Side-chain replacements in a nanobody against a Halobacteriales universal stress protein

The surface this nanobody covers on its target, a universal stress protein from Halobacteriales, consists mainly of one face of a helix and a neighbouring acidic loop. The helix presents leucines, an isoleucine and alanines around an arginine, with acidic residues farther along.

The target sequence is: MYERILVPLDDSEESDAVLDHALDLAEAADARVRLLSVVDEKMMARDVTEDILFDRLEAAAEDTVEAGVATAEERGVDADGEVVHGKPYREILAAAEDADIVVIGTHGRRGVDKLLLGSVSEKVVRASPTPVLLVPVGRRGE

The starting nanobody is: QVQLQESGGGLVQAGGSLRLSCAASGSGVTLKETGWYRQAPGKQREFVAISYRGETKYAGSVKGRFTISRDNAKNTVYLQMNSLEPEDTAVYYCNVIHALQLYWGQGTQVTVSA

Here is the predicted structure of the unmutated complex.
């Protein structure tokens, strides 16, 4: 029985589709969702000038989880949101230890009968301690 | 994947003006989070201007002389640079945040002669 659903988010259209699917699951299972945005440590500032860039990334991540929580609440789904700093796949895997299922999207182009996994999704699928639901997403025409 | 292409740089005399453009392409990119940075020879890259949710911020050295703007229909960010000084000489980079990642252009050279 799925009671705790982890949904990693960014502010892409692909993440919106993933969230909608996760909320459908949460409604059907009477589950709660945990929304997680990861500020990638590779983008952290290394000097004073870069601090403004880090602040922009953190603000964008905060806006992303806040919007996701608002969306879940409009559908009557219990949700909370969190922003963490680190490597995306590593932070997702750590959060997955406390979840019953992780809902993530695929990245990449659609080809004939193929979907390409993005590097984060591939690493999560390979190492997740918890079931992973892959939502097919991607850009047409690549 | 987001690609950024700067243009509009060049050589200009002190007191002159230039308008830099940064055209964004790629699936689903929006210009809600945009910025301009610059790097002078031998110096670290520094903040020039940012725009986020209708708010703008400028470095003190350019406030009142530079204006960031955007045209969402053309997916383009602009930097209007007026009253240019030799100290403004640098490579100017635009960036955007999309899907919680940073994308940078390749830069455009601005040279202000005395």

Residues are numbered sequentially along each chain, without an antibody numbering scheme. Every structure and every effect on binding here is computed from a model of the interface, and none is measured.

At the start, the binder's framework lies against target Ile52 and Leu53. Of its three binding loops, CDR1 and CDR2 approach target Asp63, while CDR3 reaches from the helix to target Asp10 and Asp11. Each trial alters the working design, meaning the best so far, and is compared with it.

Trial 1 changes binder arginine 53, a CDR2 residue that forms a salt bridge with target Asp63, to threonine. The variant is predicted to bind about as strongly, and the working design stays. Thr53 has no lasting contact, which suggests that the bridge adds little, as is common for charge pairs exposed to water.

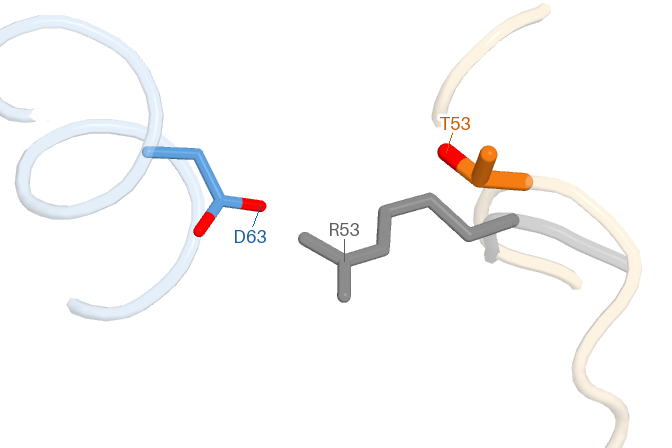
Arginine 53 to threonine beside target Asp63, with the old side chain gray, the new one orange and target residues blue. Only one of the repeated predictions is pictured each time, with dashes for its possible hydrogen bonds; the description keeps to bonds found in a majority of the models.

Trial 2 makes two CDR1 replacements, glycine 28 to asparagine and glycine 35 to aspartate. Gly28 has no regular partner, and Gly35 grazes target Arg56. Swap these in and the binder is predicted to bind much like the working design, so neither is kept. Asn28 stays free. Asp35 forms a salt bridge with Arg56, but binder Asn95 loses its hydrogen bond to that arginine, so one interaction may simply displace another.

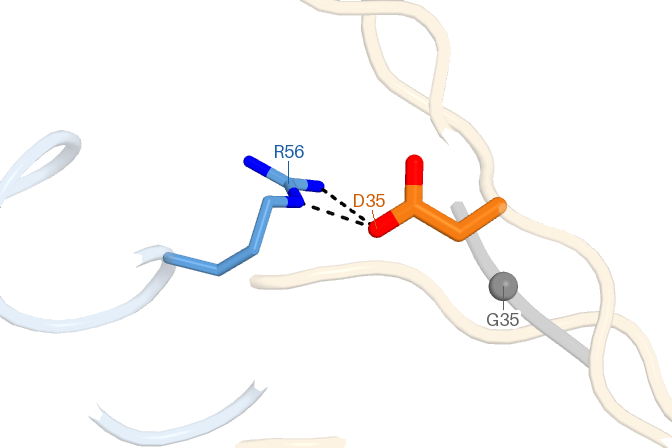
Glycine 35 to aspartate, with target Arg56.

Trial 3 changes binder threonine 34 and isoleucine 97 to glutamate. Thr34 only brushes target Arg56, whereas Ile97, in CDR3, rests against target Arg56 and Leu57. The pair is expected to weaken binding greatly and is dropped. The binder can no longer be placed reliably on the target. Burying a charge beside Leu57 is a plausible cause, though the two effects cannot be separated.

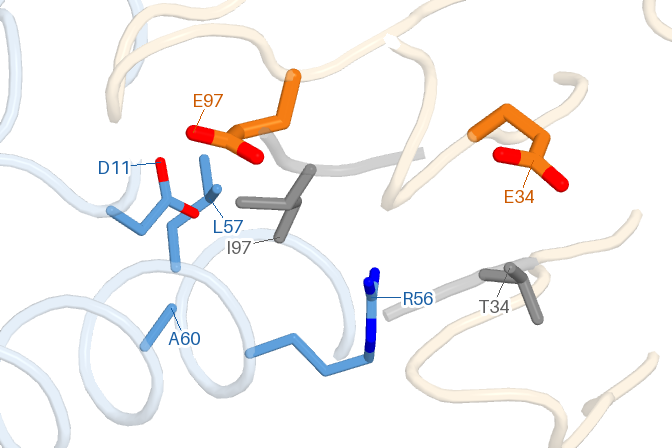
Isoleucine 97 to glutamate and threonine 34 to glutamate, with target Asp11, Arg56, Leu57 and Ala60.

Trial 4 changes serine 27 to glutamine and glycine 28 to glutamate, in a stretch of CDR1 with no persistent target contact. In silico, this should leave affinity about the same, and the working design stays. Gln27 grazes target Arg110, while Glu28 meets target Glu13 and lies near Glu14. Repulsion between these acids may cancel any benefit of the added contact.

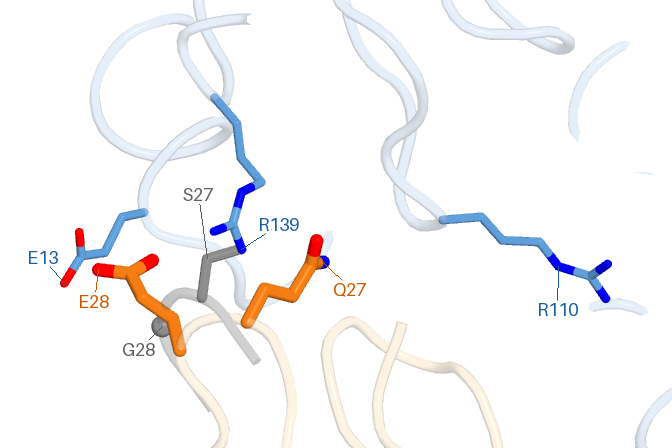
Glycine 28 to glutamate and serine 27 to glutamine, with target Glu13, Arg110 and Arg139.

Trial 5 changes binder glycine 28 to serine and leucine 100 to glutamate. Gly28 is free of the target, but Leu100 in CDR3 nestles among target Asp10, Ala60 and Ala61. This variant is predicted to bind far less strongly and is discarded. No dependable bound arrangement emerges. Since other replacements at 28 are tolerated, suspicion falls on Glu100, which would bring a negative charge against alanines and an aspartate, but it is not tested alone.

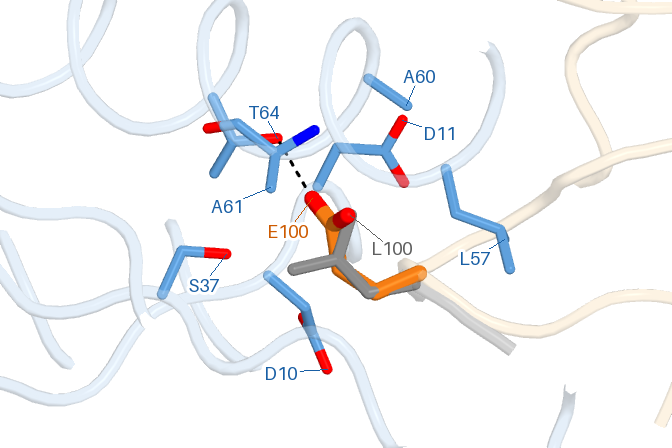
Leucine 100 to glutamate, with target residues including Asp10, Ala60 and Ala61.

Trial 6 changes binder serine 27 to leucine and leucine 102 to phenylalanine. Ser27 has no partner, while Leu102 in CDR3 lies against target Met43, Leu53 and Leu57. With these swapped in, modelled binding ends up about the same, and neither is carried forward. Leu27 remains free and Phe102 touches the same residues, so this hydrophobic patch seems to accept a larger side chain without rewarding it.

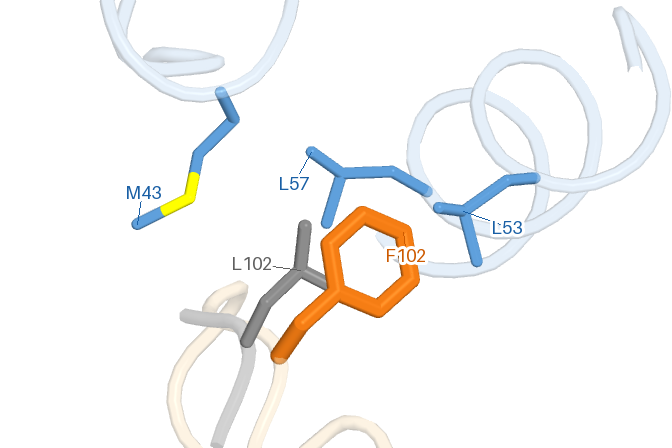
Leucine 102 to phenylalanine, with target Met43, Leu53 and Leu57.

Trial 7 changes the binder's unengaged serine 27 to tyrosine. The replacement is expected to leave binding much as it is and is not kept. The ring reaches target Glu14, Gly138 and Arg139, while binder Leu102 leaves target Leu57. Extra contact at the rim apparently brings no net benefit.

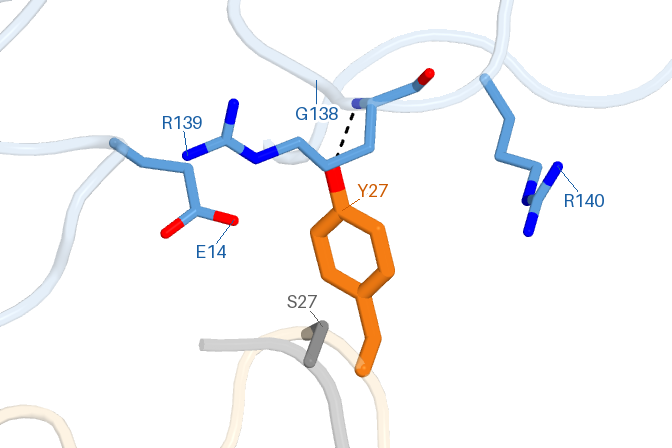
Serine 27 to tyrosine, with target Glu14, Gly138, Arg139 and Arg140.

Trial 8 changes binder glycine 35, which just reaches target Arg56, to histidine. In silico, this should raise affinity, and the variant becomes the working design. His35 fits against target Leu53 and Arg56. Binder Glu33 also settles against Arg56 and no longer sits near the like charge of target Asp63. Filling space and easing that repulsion probably outweigh the loss of the hydrogen bond from binder Asn95 to Arg56.

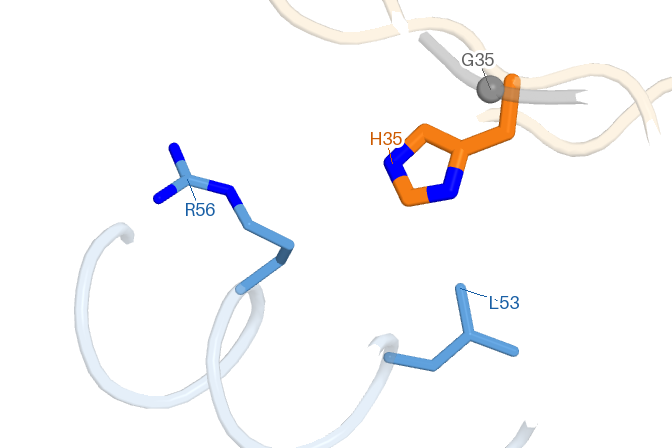
Glycine 35 to histidine, with target Leu53 and Arg56.

Trial 9 changes binder glutamate 33, now lying along target Arg56 and forming a salt bridge with it, to serine. The variant is predicted to bind less strongly, so the working design stays. Ser33 makes no sustained contact here, and the likely cost is a bridge lost with nothing in its place.

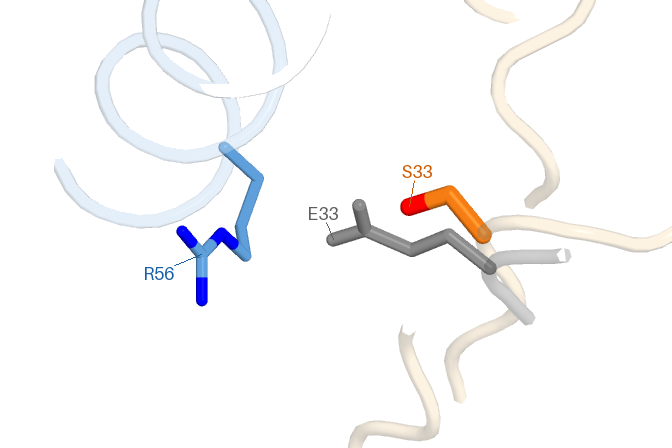
Glutamate 33 to serine, with target Arg56.

Trial 10 changes binder glutamate 33 to serine and histidine 35 back to glycine. Both old residues touch target Arg56, and His35 also meets target Leu53. Make both swaps and the design is predicted to be a stronger binder. It becomes the working design, carrying Ser33 and Gly35.

Ser33 now holds Arg56 through backbone and side-chain hydrogen bonds, and binder Asn95 regains its own bond to that arginine. Binder Ile50 and Tyr52 gain contact with target Ile52 and Ala59 respectively, although binder Arg45 and Leu102 lose some contact. This design differs from that of trial 9 only at position 35, so histidine, predicted to help alongside Glu33, appears to hinder alongside Ser33. Perhaps its bulk keeps Arg56 out of the short serine's reach.

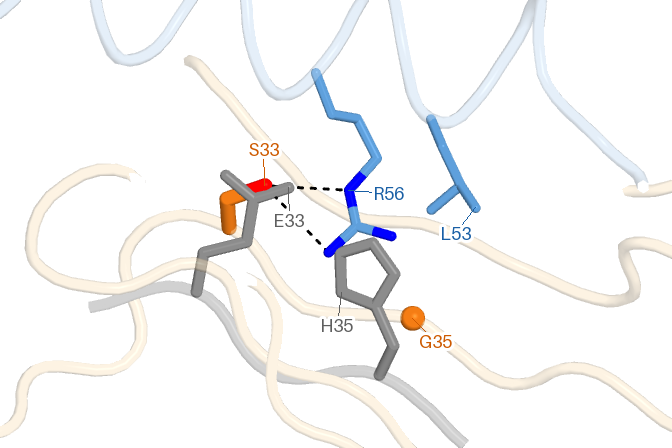
Glutamate 33 to serine and histidine 35 to glycine, with target Leu53 and Arg56.

Trial 11 changes binder serine 33, hydrogen-bonded to target Arg56, to glycine. This is expected to weaken binding greatly and is not kept. The backbone bond survives but the side-chain bond disappears, pointing to an important role for the hydroxyl. Glycine may also loosen the loop.

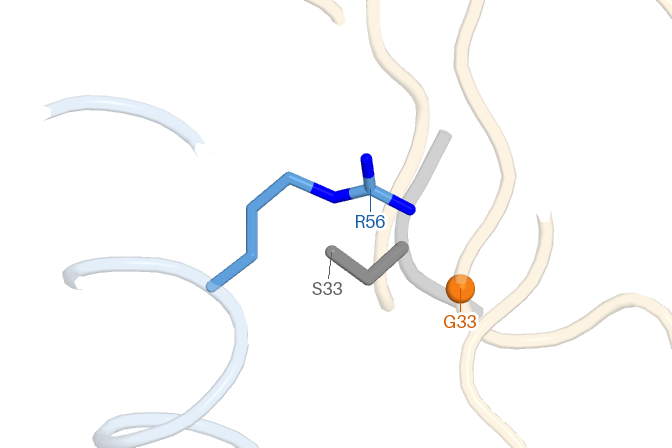
Serine 33 to glycine, with target Arg56.

Trial 12 changes valine 96, a CDR3 residue in marginal contact with target Arg56, to tyrosine. By computation, affinity should fall, so valine stays. Tyr96 is just as marginal, and the contacts do not explain the loss.

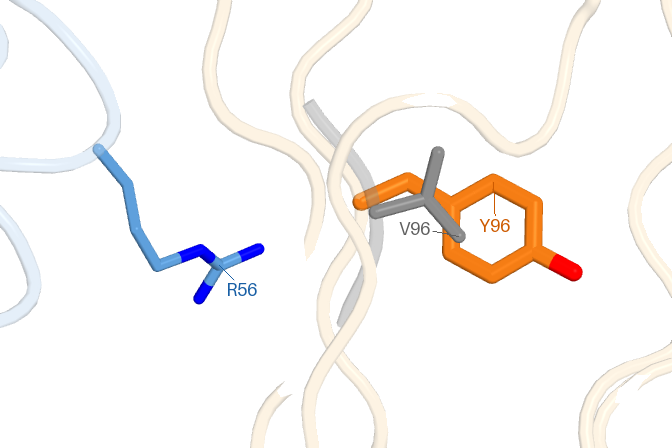
Valine 96 to tyrosine, with target Arg56.

Trial 13 changes binder tyrosine 52, which covers target Arg56 and Ala59, to glutamate. The variant is predicted to bind less strongly and is set aside. Glu52 still touches Arg56, but forms no salt bridge and loses Ala59. A broad ring seems to suit this part of the helix better than a flexible acid.

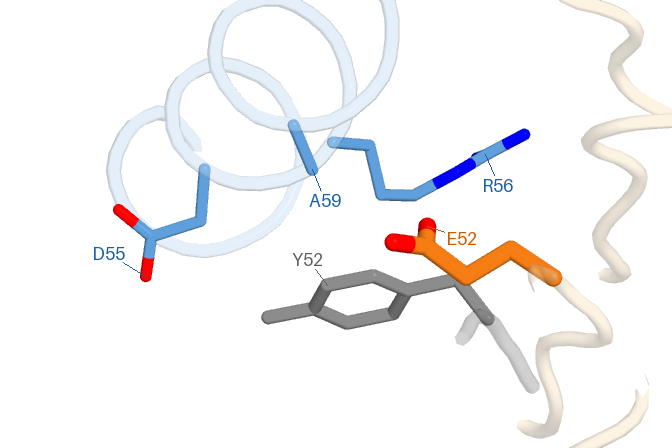
Tyrosine 52 to glutamate, with target Asp55, Arg56 and Ala59.

Trial 14 changes binder threonine 34, which skims target Arg56, to arginine. Swap it in and the modelled binder ends up weaker, so threonine stays. Arg34 also only skims Arg56, leaving no explanation in the contacts. Both long, charged residues tried here occur in poorer variants, so they may disturb the binder's own structure.

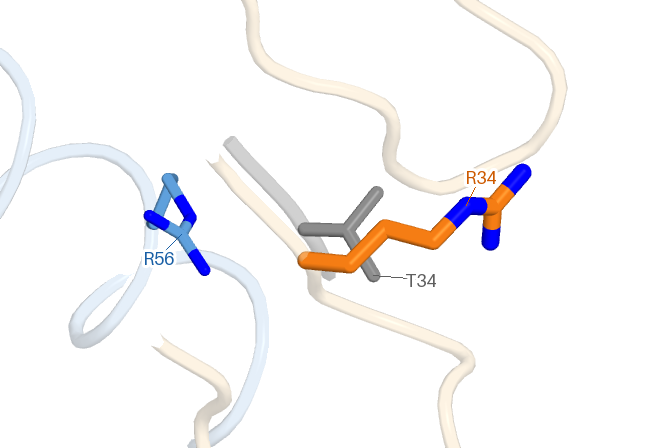
Threonine 34 to arginine, with target Arg56.

Trial 15 changes alanine 99, a CDR3 residue now resting on target Ser12, to leucine. The replacement is expected to weaken binding sharply and is dropped. Leu99 touches target Asp11 as well as Ser12, but a bulky hydrocarbon may crowd this polar loop and shield it from water.

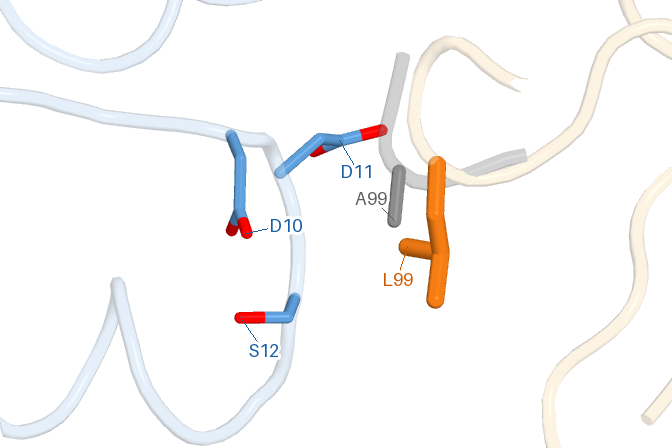
Alanine 99 to leucine, with target Asp10, Asp11 and Ser12.

Trial 16 changes binder serine 33, the hydrogen-bonding partner of target Arg56, to aspartate. In silico, this should lower affinity, and serine stays. Asp33 lies against Arg56 and forms a salt bridge, but the serine's hydrogen bonds are gone. Their geometry appears to matter more here than an opposite charge.

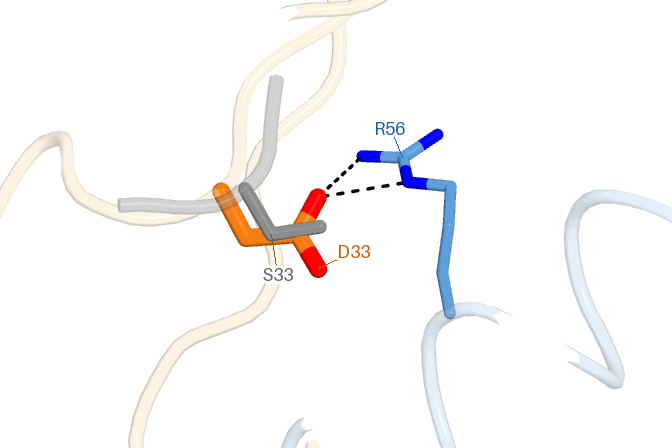
Serine 33 to aspartate, with target Arg56.

Trial 17 changes binder tyrosine 52 to arginine and alanine 99 to lysine. Tyr52 covers target Arg56 and Ala59, and Ala99 meets target Ser12. The variant is predicted to bind far less strongly and is discarded. Arg52 touches Ala59 and forms a salt bridge with target Asp63, while Lys99 contacts target Asp10 and Ser12 and makes a backbone hydrogen bond with Asp11. However, binder Ser33 loses its backbone bond to Arg56, and binder Ile50 leaves target Ile52. The long side chains may shift the binder off its central contacts, though neither can be blamed alone.

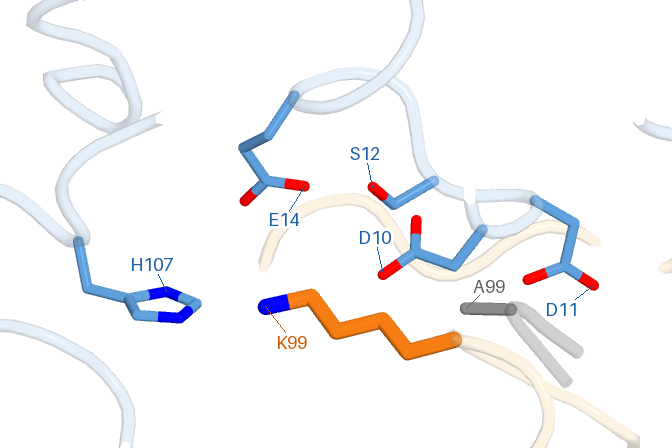
Alanine 99 to lysine, with target residues including Asp10, Asp11 and Ser12.

Trial 18 changes glutamine 101 to glutamate and leucine 102 to isoleucine in CDR3. The old residues touch target Met43 and Leu53 respectively. With both swapped in, predicted binding ends up about level with the working design, which stays. Glu101 largely withdraws from Met43, while Ile102 reaches it and retains Leu53. Elsewhere, binder Ser27 gains a hydrogen bond to target Glu13, and binder Tyr37 loses contact with target Thr49 and Leu53. These gains and losses plausibly balance.

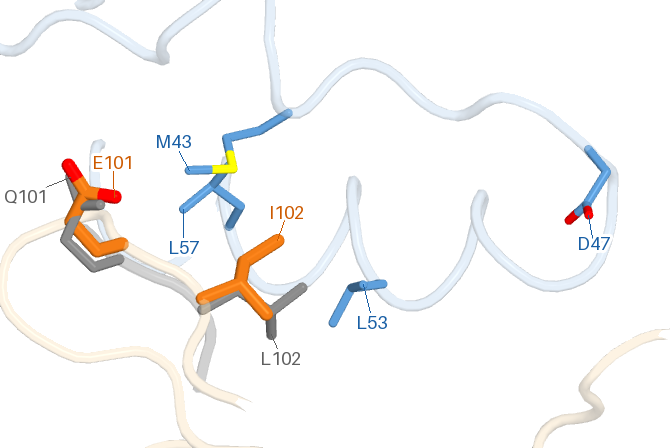
Leucine 102 to isoleucine and glutamine 101 to glutamate, with target Met43, Asp47, Leu53 and Leu57.

The best design overall is that of trial 10, which differs from the start only by glutamate 33 to serine. It is predicted to bind far better than the starting nanobody, with moderate confidence in the modelled interface.

Its sequence is: QVQLQESGGGLVQAGGSLRLSCAASGSGVTLKSTGWYRQAPGKQREFVAISYRGETKYAGSVKGRFTISRDNAKNTVYLQMNSLEPEDTAVYYCNVIHALQLYWGQGTQVTVSA

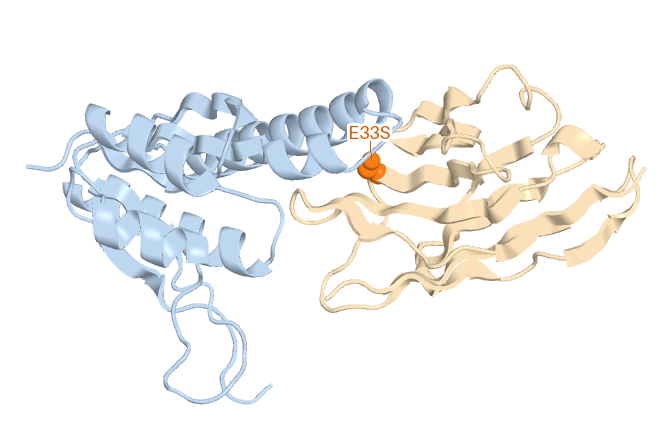
The whole final complex, with the target pale blue, the binder pale orange and the changed side chain, Ser33, as orange spheres.

The predictions favor a binder organized around target Arg56. Binder Ser33, Tyr37 and Asn95 hydrogen-bond to it, while Ile50, Tyr52 and Ile97 lie against it. The preferred arrangement pairs a small hydroxyl side chain at binder position 33 with glycine at 35, and these positions are best chosen together. Around that centre, the predictions favor keeping an aromatic ring at 52 and a small residue at 99. Paired replacements also suggest keeping hydrophobic side chains at 97, against target Leu57, and at 100, against target Ala60 and Ala61. Binder position 102 accepts several hydrophobic shapes over target Leu53.

The predictions argue against glycine or aspartate at binder position 33, large replacements at 34, 96 and 99, and charges in place of the residues at 52, 97 and 100. Added rim contacts from 27 and 28 and the salt bridge from 53 appear to count for little. Although this surface is rich in acidic residues, predicted binding seems to depend more on close fit and hydrogen bonding at target Arg56 than on additional charge pairs.